Researcher: The target is a bacterial DUF2249 domain-containing protein.

Target sequence: MSTQTEKTLDVRPIPPREKHATIFATFDALAPGESFVLVNDHDPVPLRYQFEFERSGQFTWEYLEQGPEVWRVRITRVRA

Starting minibinder: LRERVRRVVMMFVADGIGLKNADEFARWLATMVRAFYKENNLPLFKTPRELARAVRRNKKGRELLEKFEREGSYDPEEVVDVLEEFVQ

Predicted complex (target, then binder):
């Protein structure tokens, strides 16, 4: 088995003004090839577009769970 | 056109991200422009930085950002107005 531990970031309890910064700080802390799982109460489509704007070519986006109450997205920092 | 623009704007508004300042707002608006182009399969030739800069130079964009700096709030219909400037 891999020894990799994948971080989970639950943003449901995070105040709106802190969500963006927390998510991007979590992403920026990843080593290339590492990922985290975002947990949200809705499809985070605006966030995906922000990643495409701010981190173009640097990430992948994979839905692991698509609601209705819980949305899980694996976000991976690609190898440079 | 305006209906499709409003659809994108309302998706971003509903996401509920708190904006701290005009810089974040300008980048948020630029992100919406990019989202509109991708949602409609249109080519986008401007970089993210160029889009944010263009929003600041646009009269409607500037007025919206200045209002946000003064009041800490925004009207989604004014966001639609600004976005229309960048998508025809």
């Amino acid at each position: 088995m891999s020894t990799q531990t994948e971080k989970t970031l639950d943003v449901r309890p995070i105040p709106p003004r802190e969500k963006h910064a927390t998510i991007f700080a979590t992403f920026d802390a990843l080593a290339p090839g590492e990922s985290f799982v975002l947990v949200n109460d809705h499809d985070p489509v605006p966030l995906r577009y922000q990643f495409e704007f701010e981190r173009s070519g640097q990430f992948t986006w994979e839905y692991l769970e698509q609601g209705p109450e819980v949305w899980r997205v694996r976000i991976t920092r690609v190898r440079a | 056109l305006r209906e499709r623009v409003r659809r994108v704007v309302m998706m971003f508004v509903a996401d509920g991200i708190g904006l701290k300042n005009a810089d974040e707002f300008a980048r948020w608006l630029a992100t919406m422009v990019r989202a509109f182009y991708k949602e409609n399969n249109l080519p986008l030739f401007k970089t993210p930085r160029e889009l944010a800069r263009a929003v600041r130079r646009n009269k409607k964009g500037r007025e919206l950002l200045e209002k946000f700096e003064r009041e800490g709030s925004y009207d989604p219909e004014e966001v639609v107005d600004v976005l229309e400037e960048f998508v025809q």

Modeller: All structures and binding outcomes here are computed predictions, with no measurements behind them.

Researcher: If the binder edit D15E is made, does predicted binding suffer?

Modeller: No, it improves, and this mutant becomes the incumbent. In binder helix 1, Asp15 hydrogen-bonds to target His42 and rests against target Pro46. Glutamate keeps both contacts and also lies against His42, probably thanks to its extra methylene. Binder Ile17 gains contact with target His20 too.

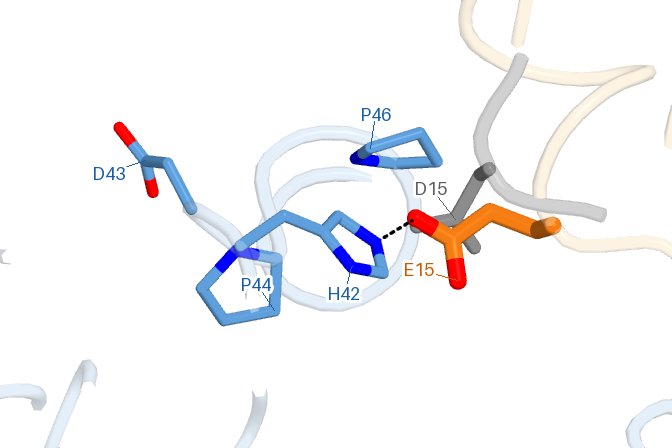
D15E, with the old side chain gray, the new one orange, and target residues including His42 and Pro46 blue. Only one of the repeated predictions is pictured each time, with dashes for its possible hydrogen bonds; a bond that most other predictions lack is treated as absent in the text.

Researcher: Is R34K with E39W harmful or helpful to the complex?

Modeller: Very harmful, by prediction. In binder helix 2, Arg34 only grazes target Glu52, while Glu39 leans on target Tyr49 and hydrogen-bonds to it. The mutant has no reliable placement. Replacing that carboxylate with a bulky indole may be the problem, but the edits cannot be separated.

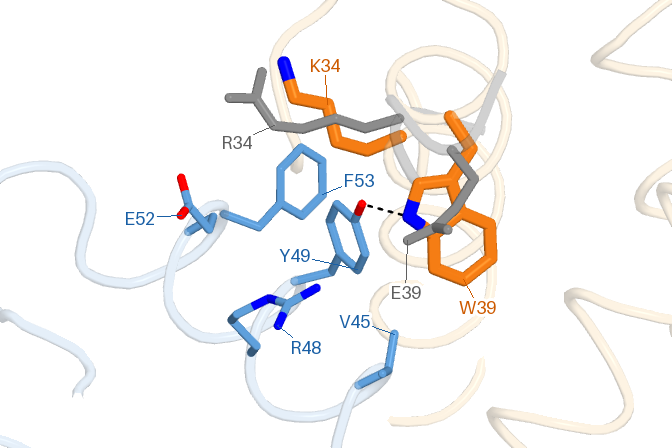
E39W and R34K beside target Tyr49, Glu52 and Phe53.

Researcher: Does the E15K mutant bind less well than the incumbent?

Modeller: Yes, it is predicted to bind far less well, with no dependable bound arrangement. Lysine reverses the charge and cannot accept a side-chain hydrogen bond, so it probably cannot replace glutamate against target His42 and Pro46.

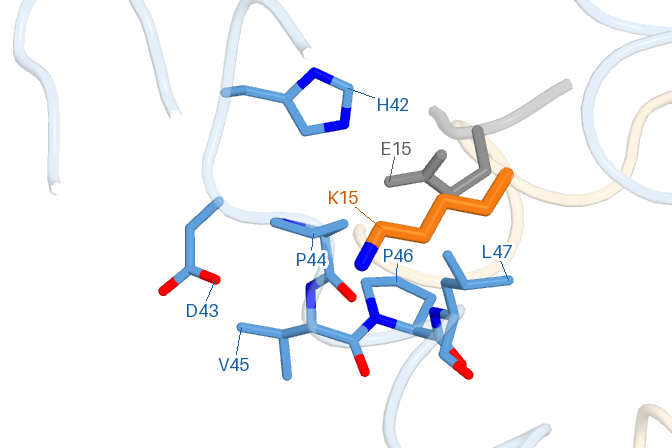
E15K laid onto the earlier design's pose, near target His42, Asp43 and Pro46.

Researcher: How would you categorise I17S with R27M?

Modeller: As strongly affinity-reducing in the prediction. Binder loop residue Ile17 touches target His20, while Arg27 in helix 2 meets target Phe53 and forms a salt bridge with target Glu54. The new contacts are too uncertain to describe, but serine offers less nonpolar surface and methionine has no charge, so either could hurt.

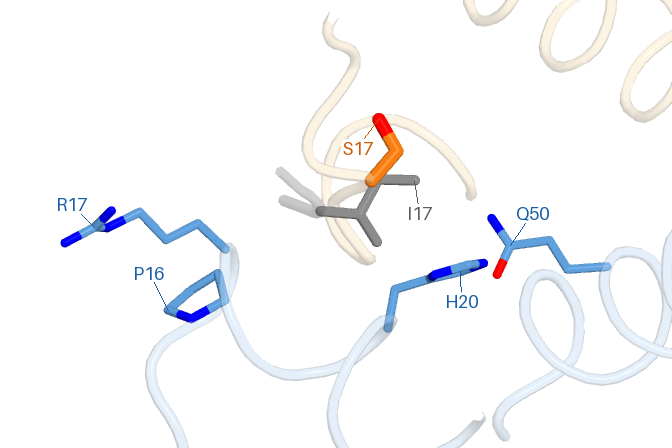
I17S with target Pro16, Arg17, His20 and Gln50.

Researcher: Does G16A with G18S weaken or strengthen binding?

Modeller: It weakens predicted binding. Both binder loop glycines brush target Arg17, and Gly16 also brushes target Pro16. Ala16 keeps only the Pro16 touch, while Ser18 sits more fully against Arg17. Binder Glu39 gains a salt bridge to target Arg48, but binder Phe12 loses target Tyr49. The loop may need glycine's backbone freedom.

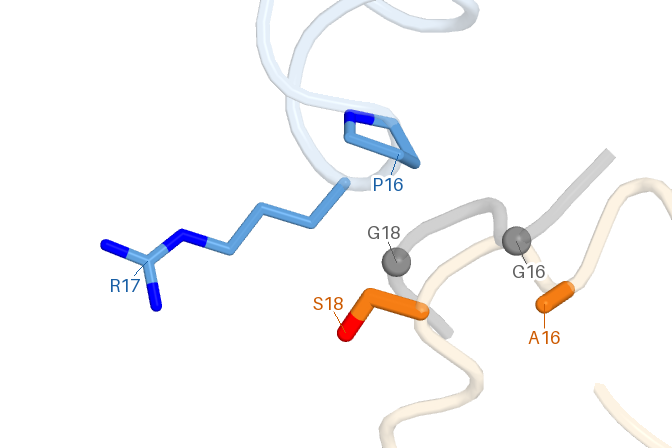
G16A and G18S beside target Pro16 and Arg17.

Researcher: Would binding suffer with A30L and T31L?

Modeller: Yes, it is expected to. In binder helix 2, Ala30 touches target Phe53, whereas Leu30 has no lasting contact. Thr31 meets target Tyr49, whereas Leu31 meets Gln50 and Phe53. Binder Glu15 gains a hydrogen bond to target His20, and binder Trp28 reaches target Pro46, suggesting that the added bulk shifts the fit.

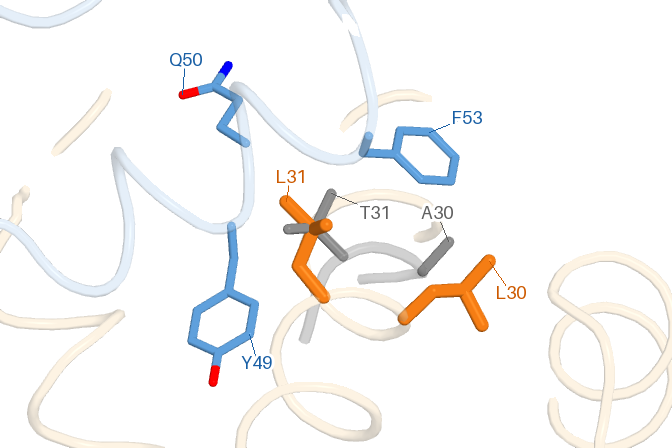
T31L and A30L with target Tyr49, Gln50 and Phe53.

Researcher: Is G18A with R27K helpful or harmful?

Modeller: Harmful to the modelled complex. Binder Ala18 skims target Arg17 just as glycine does. Lys27 keeps target Phe53 but loses the salt bridge to target Glu54, so positive charge alone may not suffice. New salt bridges, from binder Arg34 to target Glu52 and binder Glu39 to target Arg48, do not rescue the pair.

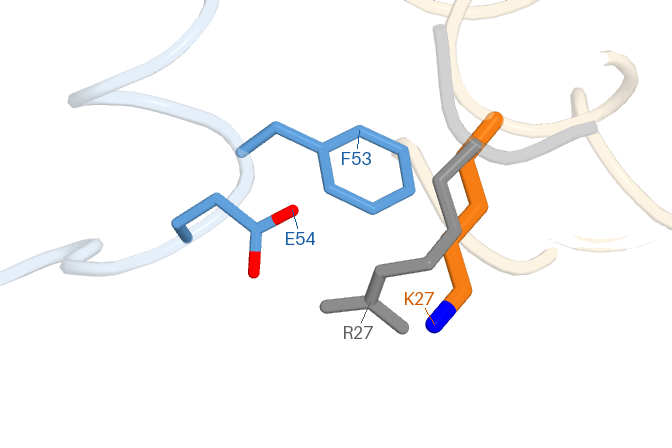
R27K beside target Phe53 and Glu54.

Researcher: Does the mutant with M11I and R27N bind less well than the incumbent?

Modeller: Yes, far less well by prediction, and its position on the target is unresolved. Met11 in binder helix 1 normally covers target Val45 and Pro46. Branched isoleucine may fit that nonpolar patch poorly, and neutral asparagine cannot reproduce Arg27's salt bridge. Either could contribute.

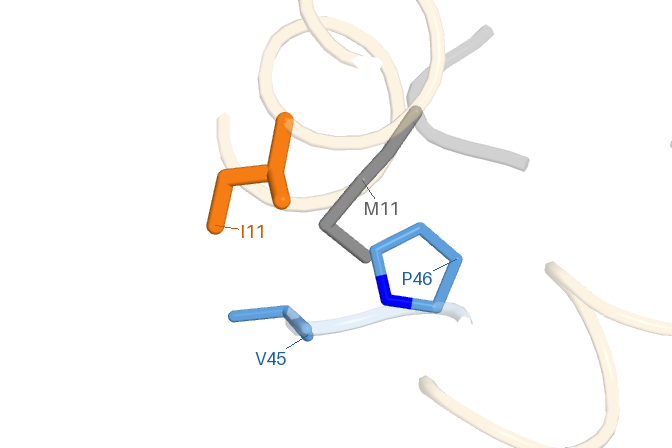
M11I beside target Val45 and Pro46.

Researcher: Is W28L with R34Y affinity-enhancing, affinity-reducing or neutral?

Modeller: Strongly affinity-enhancing, as computed, and both edits join D15E in the incumbent. Where binder Arg34 only grazes target Glu52, Tyr34 hydrogen-bonds to it and nestles against target Tyr49, Glu52 and Phe53. A ring with a polar tip plausibly suits this aromatic and acidic patch. Also in helix 2, Leu28 lightly touches target Gln50, where Trp28 has no stable contact, and binder Arg27 leaves Phe53. The contacts point toward tyrosine, but neither edit is tested alone.

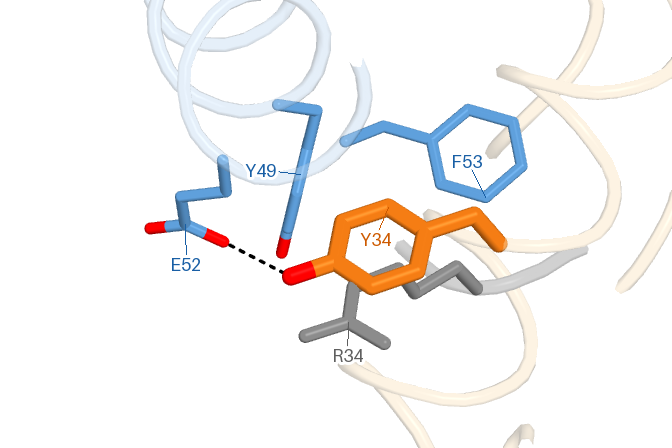
R34Y with target Tyr49, Glu52 and Phe53.

Researcher: Does T31I with Y34L strengthen or weaken binding?

Modeller: It weakens modelled binding. Binder Ile31 keeps threonine's contacts with target Tyr49, Gln50 and Phe53. Leu34 still meets target Glu52 and Phe53 but loses Tyr49 and the hydrogen bond, and binder Phe12 also loses Tyr49. Nonpolar bulk seems an incomplete substitute at one or both positions.

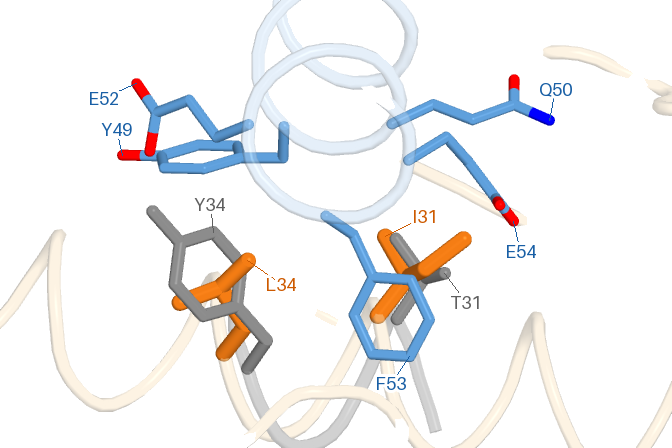
T31I and Y34L with target Tyr49, Gln50, Glu52 and Phe53.

Researcher: If A52L and F86L are made, does binding suffer?

Modeller: No, predicted binding improves, and the incumbent takes on both edits. Binder positions 52 in helix 3 and 86 in helix 5 make no persistent target contact before or after, so the contacts do not explain the gain.

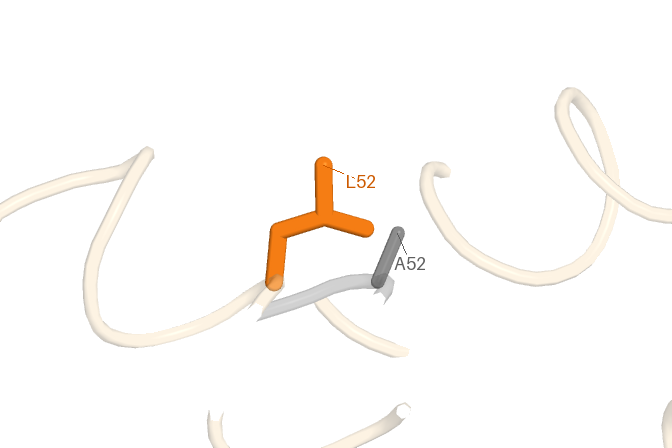
A52L, with no target residue close enough to be drawn.

Researcher: Is F12M with R27Y harmful or helpful?

Modeller: Very harmful in the prediction. Phe12 in binder helix 1 spans target Pro46 and Tyr49, but methionine keeps only Pro46. Tyr27 lies against target Phe53 and Glu54 without arginine's salt bridge. The binder loop also loses Ile17's contact with target His20 and Gly18's backbone hydrogen bond with target Arg17, suggesting that the disturbance spreads.

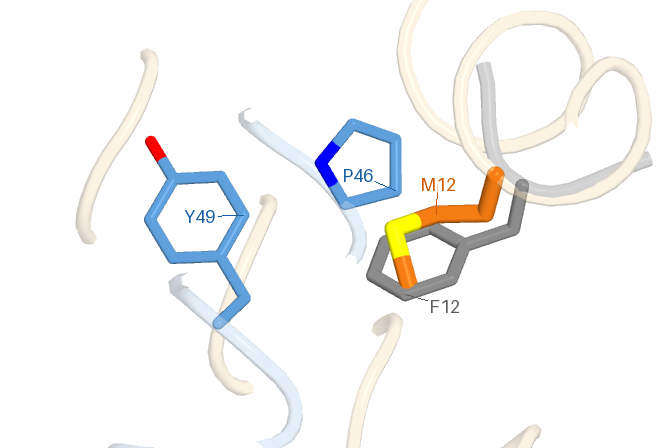
F12M beside target Pro46 and Tyr49.

Researcher: Does the E15G mutant bind less well than the incumbent?

Modeller: Yes, its computed binding is much poorer. Glycine gives up the contacts with target His42 and Pro46, including the hydrogen bond, and merely brushes target Pro16. The backbone bond between binder Gly18 and target Arg17 goes too. This single edit suggests that glutamate anchors the region.

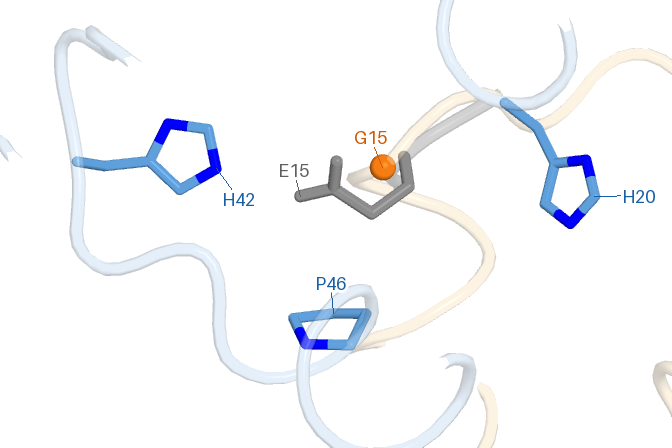
E15G with target His20, His42 and Pro46.

Researcher: Which category does A30G fall into?

Modeller: Roughly affinity-neutral by prediction, so the incumbent keeps Ala30. Contact with target Phe53 fades to a light touch, while binder Arg27 settles against target Glu54. The alanine methyl appears dispensable.

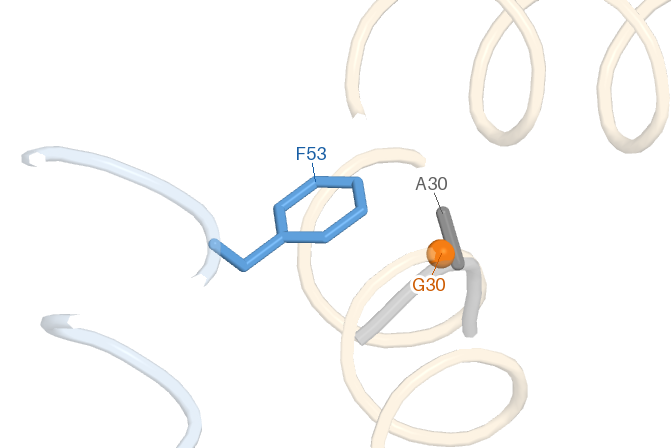
A30G beside target Phe53.

Researcher: Does E39D weaken or strengthen binding?

Modeller: Neither; predicted binding is about steady, and the incumbent keeps Glu39. The shorter aspartate no longer lies against target Tyr49 but still hydrogen-bonds to it, which suggests that the polar contact matters more.

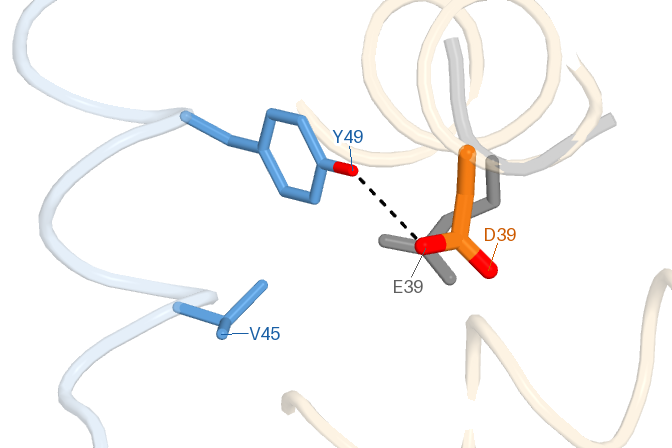
E39D with target Val45 and Tyr49.

Researcher: Would binding suffer with R27Y and E39V?

Modeller: Yes, it is expected to suffer badly. Binder Tyr27 trades the salt bridge to target Glu54 for contact with target Phe53. Val39 still touches target Tyr49 but lacks the hydrogen bond. Nonpolar contact apparently fails to replace these polar links, though each edit's share is unknown.

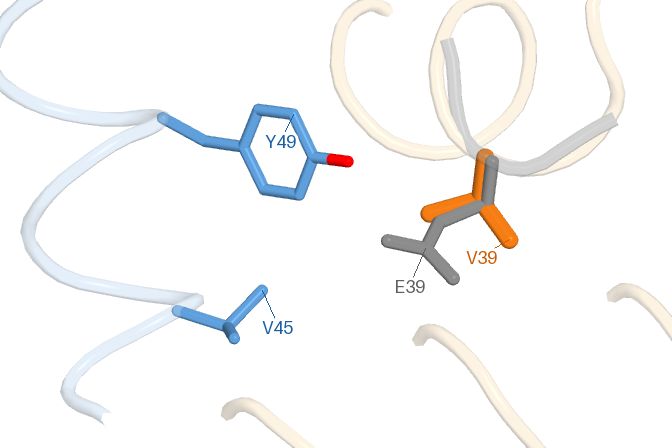
E39V with target Val45 and Tyr49.

Researcher: Which design is best overall?

Modeller: The incumbent carrying D15E, W28L, R34Y, A52L and F86L. It is predicted to bind far better than the start, with a confidently modelled interface.

Final sequence: LRERVRRVVMMFVAEGIGLKNADEFARLLATMVYAFYKENNLPLFKTPRELLRAVRRNKKGRELLEKFEREGSYDPEEVVDVLEELVQ

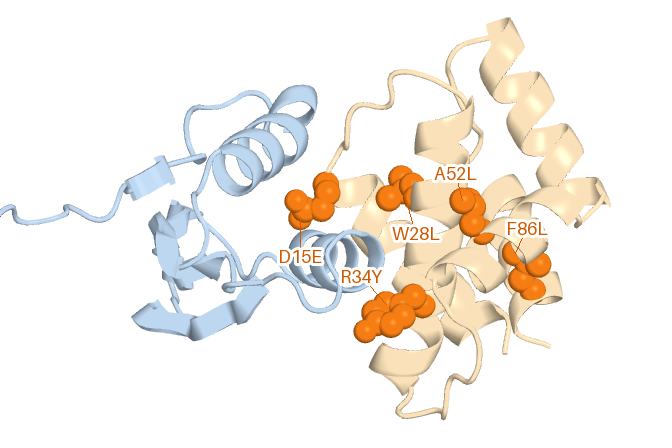
The whole final complex, with the target pale blue, the binder pale orange and side chains that differ from the start as orange spheres.

Researcher: What does this target want from a binder?

Modeller: Around target His42, Val45 and Pro46, the predictions favor glutamate at binder position 15, the preference best supported by single edits, beside nonpolar Met11 and Phe12. In the binder loop, they favor Ile17 against target His20 and the flanking glycines, with Gly18's backbone bonded to target Arg17.

Along the target helix bearing Tyr49, Glu52, Phe53 and Glu54, they favor a binder with arginine at 27 for the salt bridge, small residues at 30 and 31, tyrosine at 34 for its ring and hydrogen bond, and either acidic residue at 39. Leucines at binder positions 28, 52 and 86 accompany gains with little or no target contact.

They disfavor lysine or glycine at 15 and, less certainly because those edits come in pairs, replacing Arg27, enlarging the loop glycines, adding bulk at 30 and 31, or removing the carboxylate at 39.